Interviewer: The target is a DUF2171 domain-containing protein, with this sequence: MVDASQIREHATVVGSDGGHVGTVDHVGKGEIKLTKSDADAGGLHHYIPLDLVIAVEGDQVHLDRSAEEVKKEWSTSGAA

The starting binder is an antibody Fv: VH: QVQLVQSGAEVKKPGSSVKVSCKASGYTFTSDIIHWVRQAPGQGLEWMGIIFPATGFAYYNQRFKGRVTITADESTSTAYMELSSLRSEDTAVYYCARPEKGGRAAAYWGQGTLVTVSS VL: DIVMTQTPLSLSVTPGQPASISCRSSQSLVSLYGVMTLHWYLQKPGQSPQLLIYKVSNRFSGVPDRFSGSGSGTDFTLKISRVEAEDVGVYYCMQALQFPLTFGQGTKLEIK

Computed backbone of the complex, before any changes:
């Protein structure tokens, strides 16, 4: 598990396949909030569980599954 | 059918290097990470590191102090693990493994490559 | 590093009898985000390791239902309800919560 403090605002989030998932807005409540201005966001914030993060390399966050798999399950509602 | 086929056994002298290959088939090579794990004779399993074939990013167990280099060649669907400055205690079977989709559990394993380091 | 400690290191079981293997982590495997990435492997003699149980309690494809996993926090258990001859080998737990990924020492299961 990656320490949440290693994930910087504006970091790029990629799937295990290198596919683009989104851009970090902020990290909180066990989730990464992705910016709504990201090209893949469709104008909405999306939220993914921090537990998907396998590694952080500088400003790039790597997830443990493909970008398509992440986008099938990502949420537009954050945790309460 | 997911398969990981590794290169054959090797005998090496102390101070040399070995490069083990792991050819993947039955899935899109760049879609998942590949682990490298070794097992000394009569001993347990030791994780060496991972690679993300799509990006070339690799992360290593610090126990190897920079002696390990993990790479991937997308054009041949092959991952490589190179261990340098070999010592007798590096004698082991070296495995590559790929997780089940959507996880980190190493689900599909290569057949193993015995590397023997002796003077 | 998270140290994974297995007990017993060896056990000998009469066919048809149950077996239980314990795995304890040096720190909680429950993340702040609710994930427990504790996995169980079997290495049969002369073979590569094979995945049995992932994420504490989920049987991998093709694994018989006599295998079950349980636990939380730092304490995890693999149970075999009725040991069969094909179950011989070394069992490993592994944590995938944080790098480096670490395995237990192994538990050798033999048939009496």
């Amino acid at each position: 598990m990656v320490d949440a403090s290693q994930i910087r605002e504006h970091a790029t989030v990629v799937g295990s396949d290198g596919g683009h998932v989104g851009t970090v807005d902020h990290v909180g409540k066990g989730e990464i909030k992705l910016t709504k201005s990201d090209a893949d966001a469709g104008g909405l914030h999306h939220y993914i569980p921090l537990d998907l993060v396998i590694a952080v390399e500088g400003d790039q966050v790597h997830l443990d599954r493909s970008a398509e798999e992440v986008k099938k399950e990502w949420s537009t509602s954050g945790a309460a | 059918q997911v398969q990981l086929v590794q290169s054959g056994a090797e005998v090496k002298k102390p101070g040399s290097s070995v490069k083990v290959s792991c050819k993947a088939s039955g899935y899109t090579f760049t879609s998942d990470i590949i682990h490298w794990v070794r097992q000394a004779p009569g001993q347990g399993l030791e994780w060496m590191g991972i690679i993300f074939p799509a990006t070339g990013f690799a992360y290593y167990n610090q126990r190897f102090k920079g002696r390990v280099t993990i790479t991937a060649d997308e054009s041949t669907s092959t991952a490589y693990m190179e261990l340098s400055s070999l010592r007798s205690e590096d004698t082991a079977v070296y495995y590559c493994a790929r997780p089940e989709k959507g996880g980190r559990a190493a689900a599909y394993w290569g057949q193993g490559t015995l590397v023997t380091v002796s003077s | 590093d998270i140290v994974m400690t297995q007990t017993p290191l060896s056990l000998s079981v009469t066919p048809g009898q149950p077996a239980s293997i314990s795995c304890r982590s040096s720190q909680s495997l429950v993340s702040l985000y609710g994930v427990m990435t504790l996995h169980w492997y079997l290495q049969k003699p002369g073979q590569s390791p094979q995945l049995l149980i992932y994420k504490v309690s989920n049987r991998f494809s093709g694994v018989p239902d006599r295998f079950s996993g349980s636990g939380s926090g730092t304490d995890f258990t693999l149970k075999i309800s009725r040991v069969e001859a094909e179950d011989v080998g070394v069992y490993y737990c592994m944590q995938a919560l944080q790098f480096p990924l670490t395995f237990g020492q192994g538990t050798k299961l033999e048939i009496k």

Where does it sit?

Designer: It covers strand residues of the target, including Ile54, Ala55 and His62, a helical stretch around Asp51, and loops bearing Met1, Ser16, Gly30 and Asp64. Numbering is sequential along each chain. Every verdict on binding is a prediction, with structures and outcomes both computed rather than measured.

Interviewer: Does heavy-chain Arg104→Asn make a better or a worse binder?

Designer: A far worse one, by prediction. In CDR-H3, the arginine forms a salt bridge with target Asp64, hydrogen-bonds to the backbone of target Asp51 and Val53, and lies against Ile54 and Asp64. The variant has no reliable pose, but asparagine is neutral and probably too short to span that network.

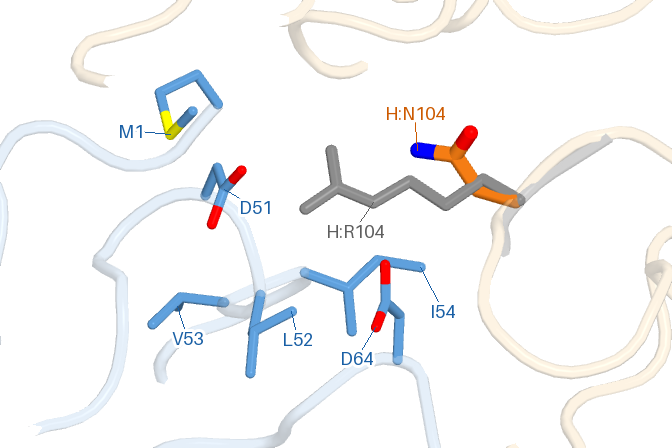
Heavy-chain Arg104→Asn overlaid on the earlier pose, with the old side chain gray, the new one orange, and target residues including Asp51 and Asp64 blue. Throughout, dashed lines are the polar contacts of just the one model drawn; the text follows the consensus of the predictions, so the two can differ.

Interviewer: Does heavy-chain Ile33→Gln lose affinity?

Designer: Yes, predicted affinity falls sharply. This CDR-H1 isoleucine only grazes target Ile54, and the variant cannot be placed with confidence. So faint a contact hardly explains so large a loss.

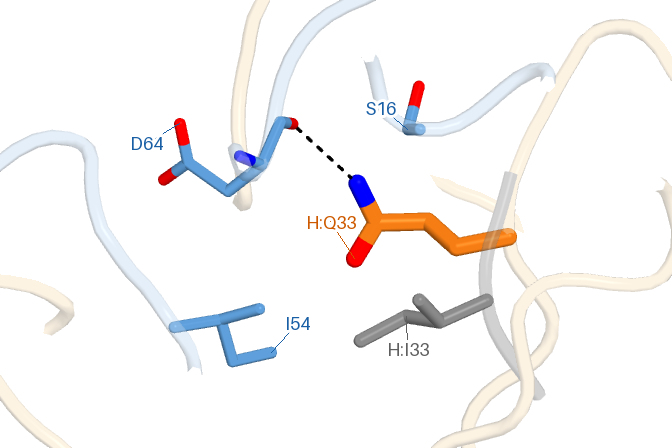
Heavy-chain Ile33→Gln with target Ser16, Ile54 and Asp64.

Interviewer: Would skipping heavy-chain Ile33→Thr mean missing a better binder?

Designer: No, predicted binding declines, and the pose is uncertain. Threonine keeps isoleucine's branching but is smaller and more polar, which may suit the surroundings of target Ile54 less well.

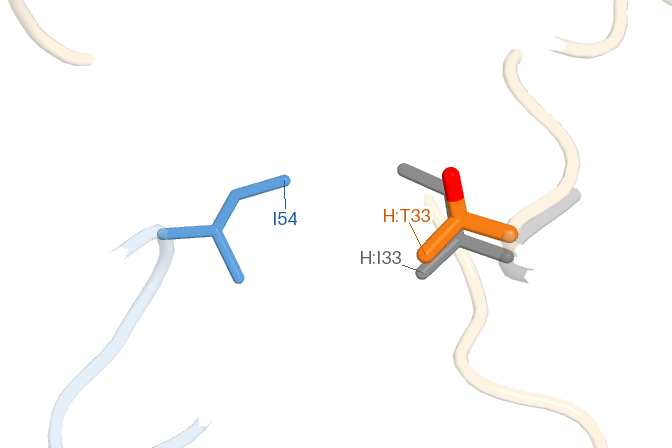
Heavy-chain Ile33→Thr with target Ile54.

Interviewer: Verdict on heavy-chain Ser31→Thr and Phe52→Tyr together with light-chain Tyr33→Ile?

Designer: Strongly detrimental in the prediction. Beforehand, the heavy-chain Ser31 backbone hydrogen-bonds to target Ser16, heavy-chain Phe52 in CDR-H2 rests on target Ile54, Ala55 and His62, and light-chain Tyr33 in CDR-L1 meets target Gly30 and Leu50. No dependable pose emerges afterward, and this round cannot apportion the blame.

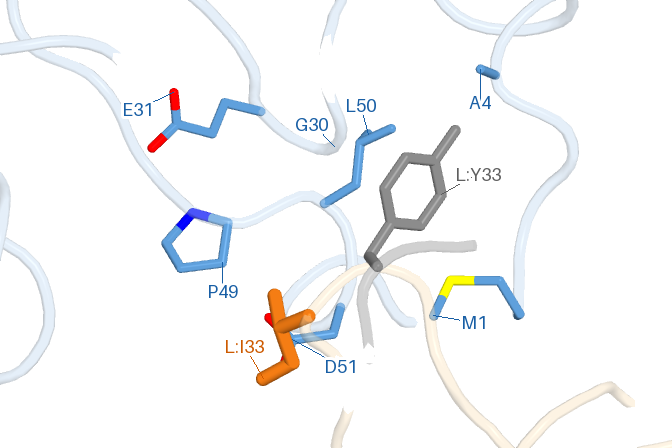
Light-chain Tyr33→Ile overlaid on the earlier pose, with target Gly30, Glu31 and Leu50.

Interviewer: In brief, what is the effect of heavy-chain Phe52→His?

Designer: Very negative for predicted binding. The variant's placement is unresolved, but a smaller, more polar ring probably covers target Ile54, Ala55 and His62 less well than phenylalanine does.

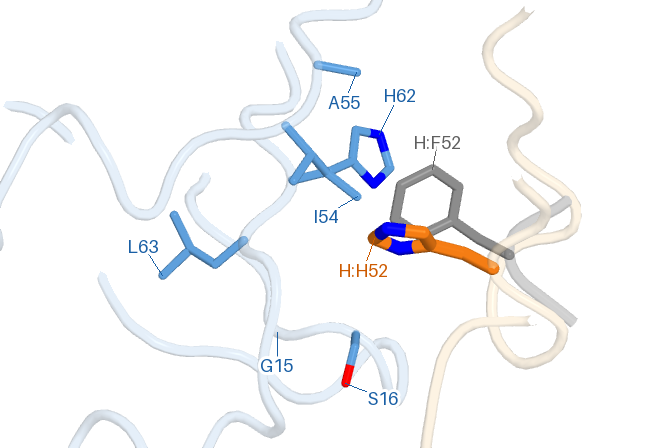
Heavy-chain Phe52→His with target Ile54, Ala55 and His62.

Interviewer: Is the binder better or worse with heavy-chain Gly102→Ala?

Designer: Predicted to be worse. This CDR-H3 glycine hydrogen-bonds through its backbone to target Arg65. Alanine yields no trustworthy pose; its methyl group may crowd the loop or restrict its shape.

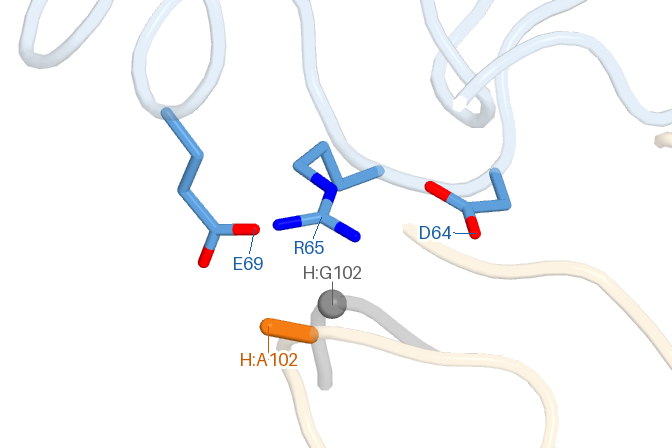
Heavy-chain Gly102→Ala with target Asp64, Arg65 and Glu69.

Interviewer: Does heavy-chain Gly103→His cost affinity?

Designer: No, predicted affinity is about the same. Both residues merely brush target Asp64, so this spot seems to have room for a side chain without rewarding it. Glycine stays.

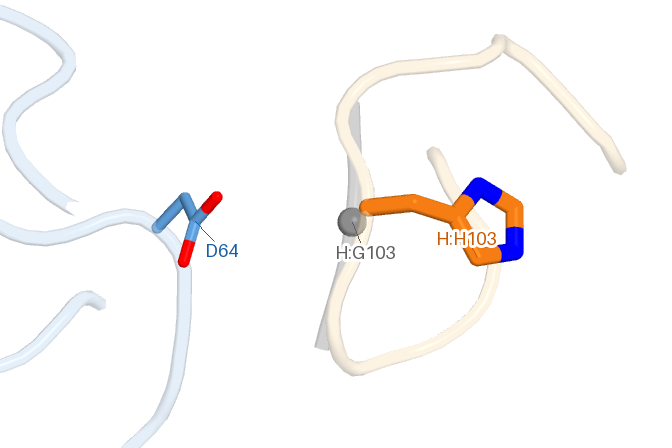
Heavy-chain Gly103→His with target Asp64.

Interviewer: If I leave out heavy-chain Ile33→Lys, do I miss a better binder?

Designer: No, binding is expected to weaken. The light touch on target Ile54 gives way to an uncertain pose. A flexible, charged side chain may fit poorly where the compact isoleucine sits.

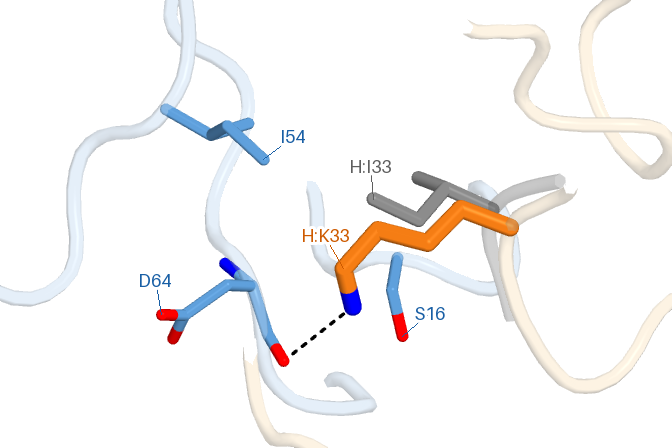
Heavy-chain Ile33→Lys with target Ser16, Ile54 and Asp64.

Interviewer: Verdict on heavy-chain Arg104→Tyr?

Designer: Highly detrimental, as computed, with no convincing pose. Tyrosine offers bulk but cannot form the salt bridge to target Asp64. Together with asparagine, it suggests that arginine's charge, reach and hydrogen-bond donors matter as a set.

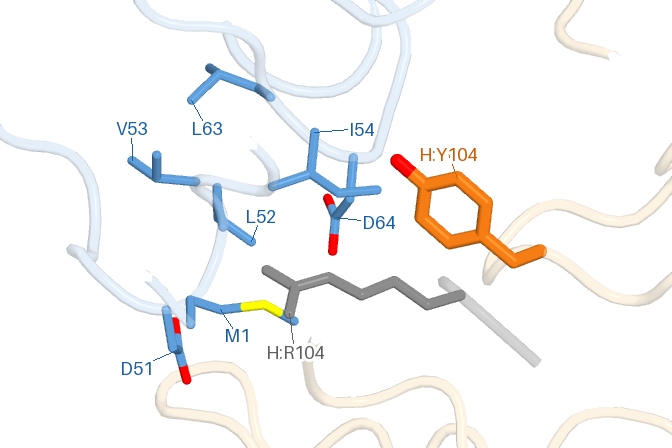
Heavy-chain Arg104→Tyr with target Asp51, Val53, Ile54 and Asp64.

Interviewer: Briefly, the effect of heavy-chain Ile33→Leu?

Designer: Negative, the prediction says. Again the pose near target Ile54 is unsettled. Leucine is also hydrophobic, so polarity cannot explain every loss here; isoleucine's particular shape may support the binding loops. The starting design remains the best design so far.

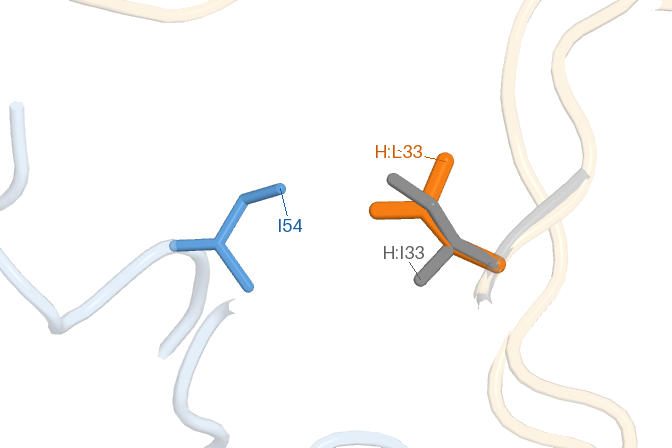
Heavy-chain Ile33→Leu overlaid on the earlier pose, with target Ile54.

Interviewer: Does light-chain Leu32→Tyr give a better or a worse binder?

Designer: A better one, by prediction. Leucine at this CDR-L1 position makes no lasting contact, whereas tyrosine lies against target Lys29 and Gly30 and hydrogen-bonds to the Lys29 backbone. Its longer, hydroxyl-tipped side chain apparently bridges the gap to that loop. The mutation is carried forward.

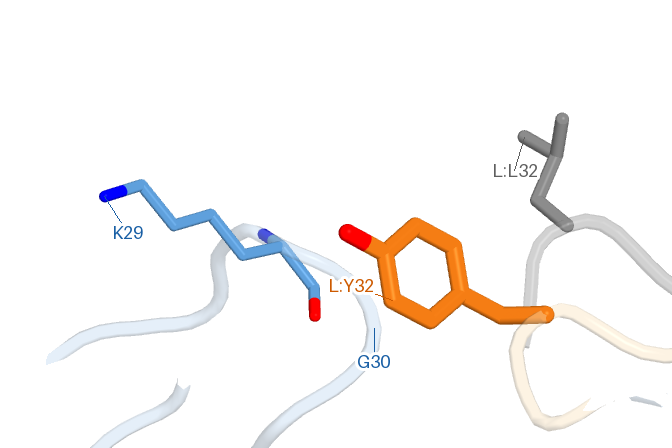
Light-chain Leu32→Tyr with target Lys29 and Gly30.

Interviewer: Is affinity lost on adding light-chain Leu97→Phe?

Designer: No, predicted affinity rises. Both residues at this CDR-L3 position touch target Met1 and share a backbone-to-backbone hydrogen bond with it, but the ring may offer methionine a broader surface. Heavy-chain Gly103 also gains a backbone-to-backbone hydrogen bond with target Asp64. This becomes the best design so far.

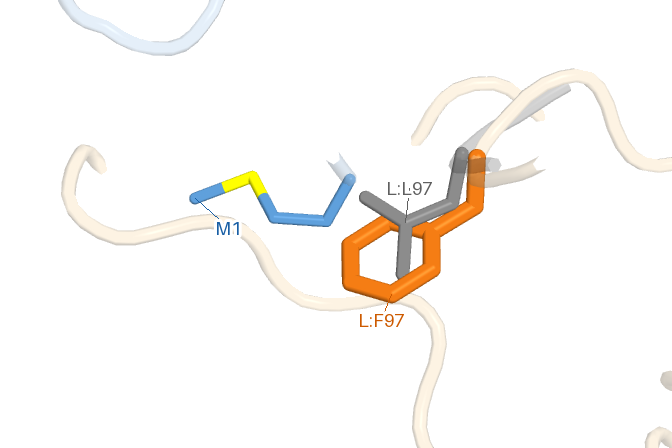
Light-chain Leu97→Phe with target Met1.

Interviewer: Would passing over light-chain Tyr32→Arg mean missing a better binder?

Designer: No, modelled binding drops steeply. Tyrosine rests on target Gly30 in the best design so far, while arginine only skims Gly30 and Asp51, and heavy-chain Gly103 loses its bond to target Asp64. A positive charge near aspartate seems no substitute for the ring, so tyrosine stays.

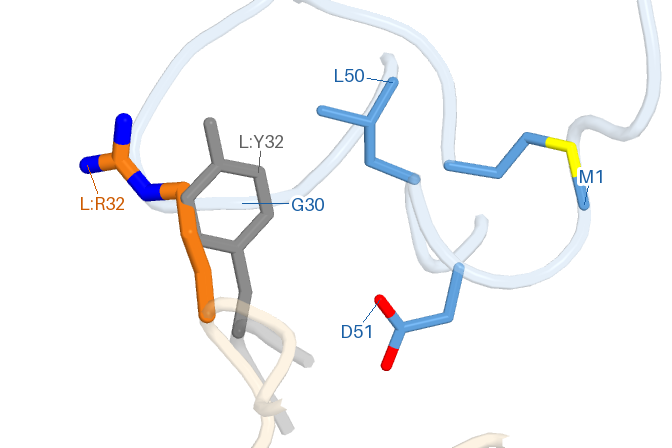
Light-chain Tyr32→Arg with target Met1, Gly30, Leu50 and Asp51.

Interviewer: Verdict on light-chain Phe99→Leu?

Designer: Strongly beneficial in the prediction. Either side chain at this CDR-L3 position sits against target Ile54. With leucine, heavy-chain Ile50 also reaches that residue and light-chain Gln98 meets target Met1, although light-chain Tyr33 loses its packing against target Glu31. The smaller side chain may let its neighbours settle closer. It is kept.

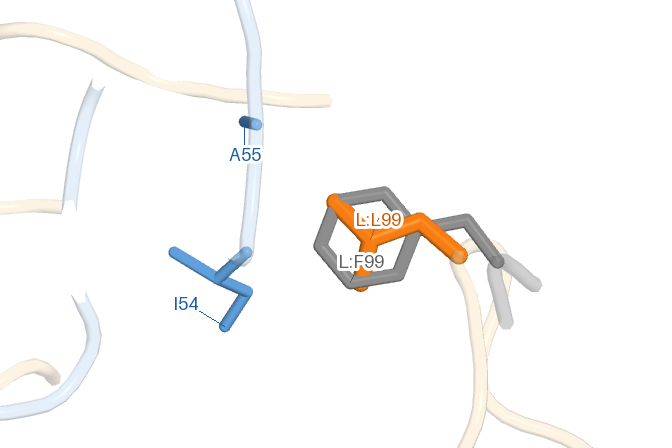
Light-chain Phe99→Leu with target Ile54 and Ala55.

Interviewer: In short, what is the effect of heavy-chain Ser31→Gly with light-chain Thr37→Asn and Leu101→Phe?

Designer: Positive for predicted binding. Heavy-chain Gly31 in CDR-H1 keeps the backbone hydrogen bond to target Ser16. Light-chain position 37 in CDR-L1 has no stable target contact either way, while light-chain Phe101 in CDR-L3 newly grazes target Ile54.

Elsewhere, heavy-chain Ile33 gains packing against target Ile54, and heavy-chain Thr55 against target His62. Light-chain Ser31 trades its hydrogen bond to target Asp51 for packing, and the previous round's new contacts from heavy-chain Ile50 and light-chain Gln98 disappear. No single mutation can take the credit, and all three go forward.

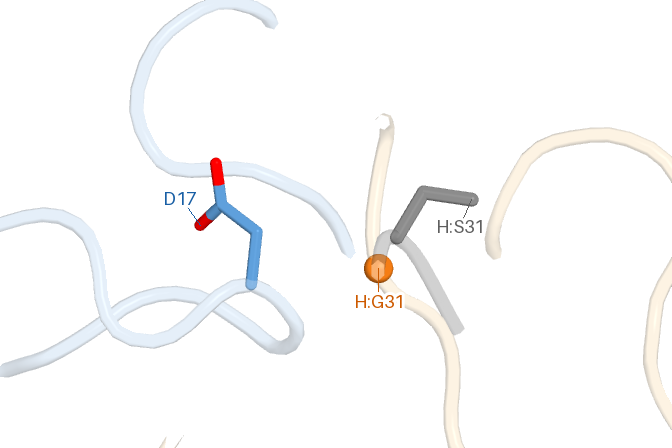
Heavy-chain Ser31→Gly with target Asp17.

Interviewer: Better or worse with heavy-chain Gly31→Pro?

Designer: Neither; predicted binding stays comparable. Proline gives up the backbone hydrogen bond and only brushes target Ser16 and Asp17. Perhaps in compensation, heavy-chain Asp32 hydrogen-bonds to target Ser16 and heavy-chain Thr30 leans on target Asp17. Glycine is retained.

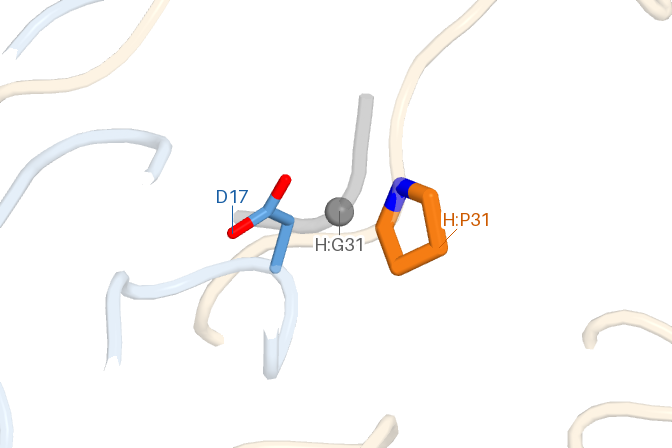
Heavy-chain Gly31→Pro with target Asp17.

Interviewer: Which design ranks best overall?

Designer: The one combining heavy-chain Ser31→Gly with light-chain Leu32→Tyr, Thr37→Asn, Leu97→Phe, Phe99→Leu and Leu101→Phe. It is predicted to bind far better than the start, with a confidently modelled interface. Its sequence is: VH: QVQLVQSGAEVKKPGSSVKVSCKASGYTFTGDIIHWVRQAPGQGLEWMGIIFPATGFAYYNQRFKGRVTITADESTSTAYMELSSLRSEDTAVYYCARPEKGGRAAAYWGQGTLVTVSS VL: DIVMTQTPLSLSVTPGQPASISCRSSQSLVSYYGVMNLHWYLQKPGQSPQLLIYKVSNRFSGVPDRFSGSGSGTDFTLKISRVEAEDVGVYYCMQAFQLPFTFGQGTKLEIK

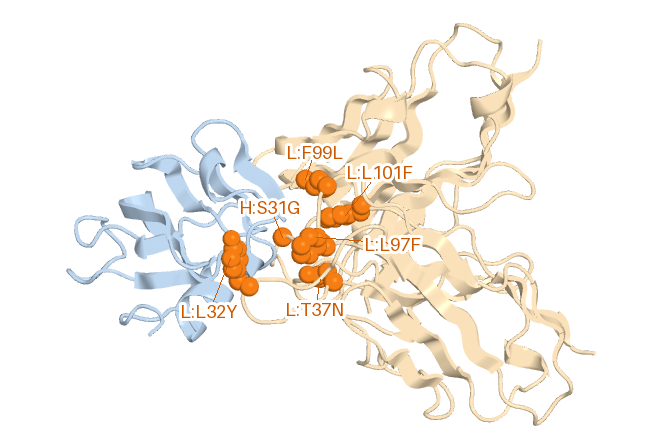
The whole final complex, with the target pale blue, the binder pale orange, and side chains that differ from the start as orange spheres.

Interviewer: What does this target want from a binder?

Designer: The predictions favor arginine at heavy-chain 104, pairing with target Asp64 and bonding to the target's backbone. Around target Ile54 they favor hydrophobic side chains of particular shapes: phenylalanine at heavy-chain 52, isoleucine at heavy-chain 33, and leucine over phenylalanine at light-chain 99. They also favor aromatic rings at light-chain 32 and 97, where the final tyrosine lies against target Met1, Gly30 and Leu50, and the phenylalanine against Met1.

Heavy-chain positions 31 and 103 appear more forgiving. The predictions argue against replacing heavy-chain Arg104, Ile33 or Gly102, putting a more polar ring at heavy-chain 52, or exchanging light-chain Tyr32 for a flexible, charged side chain.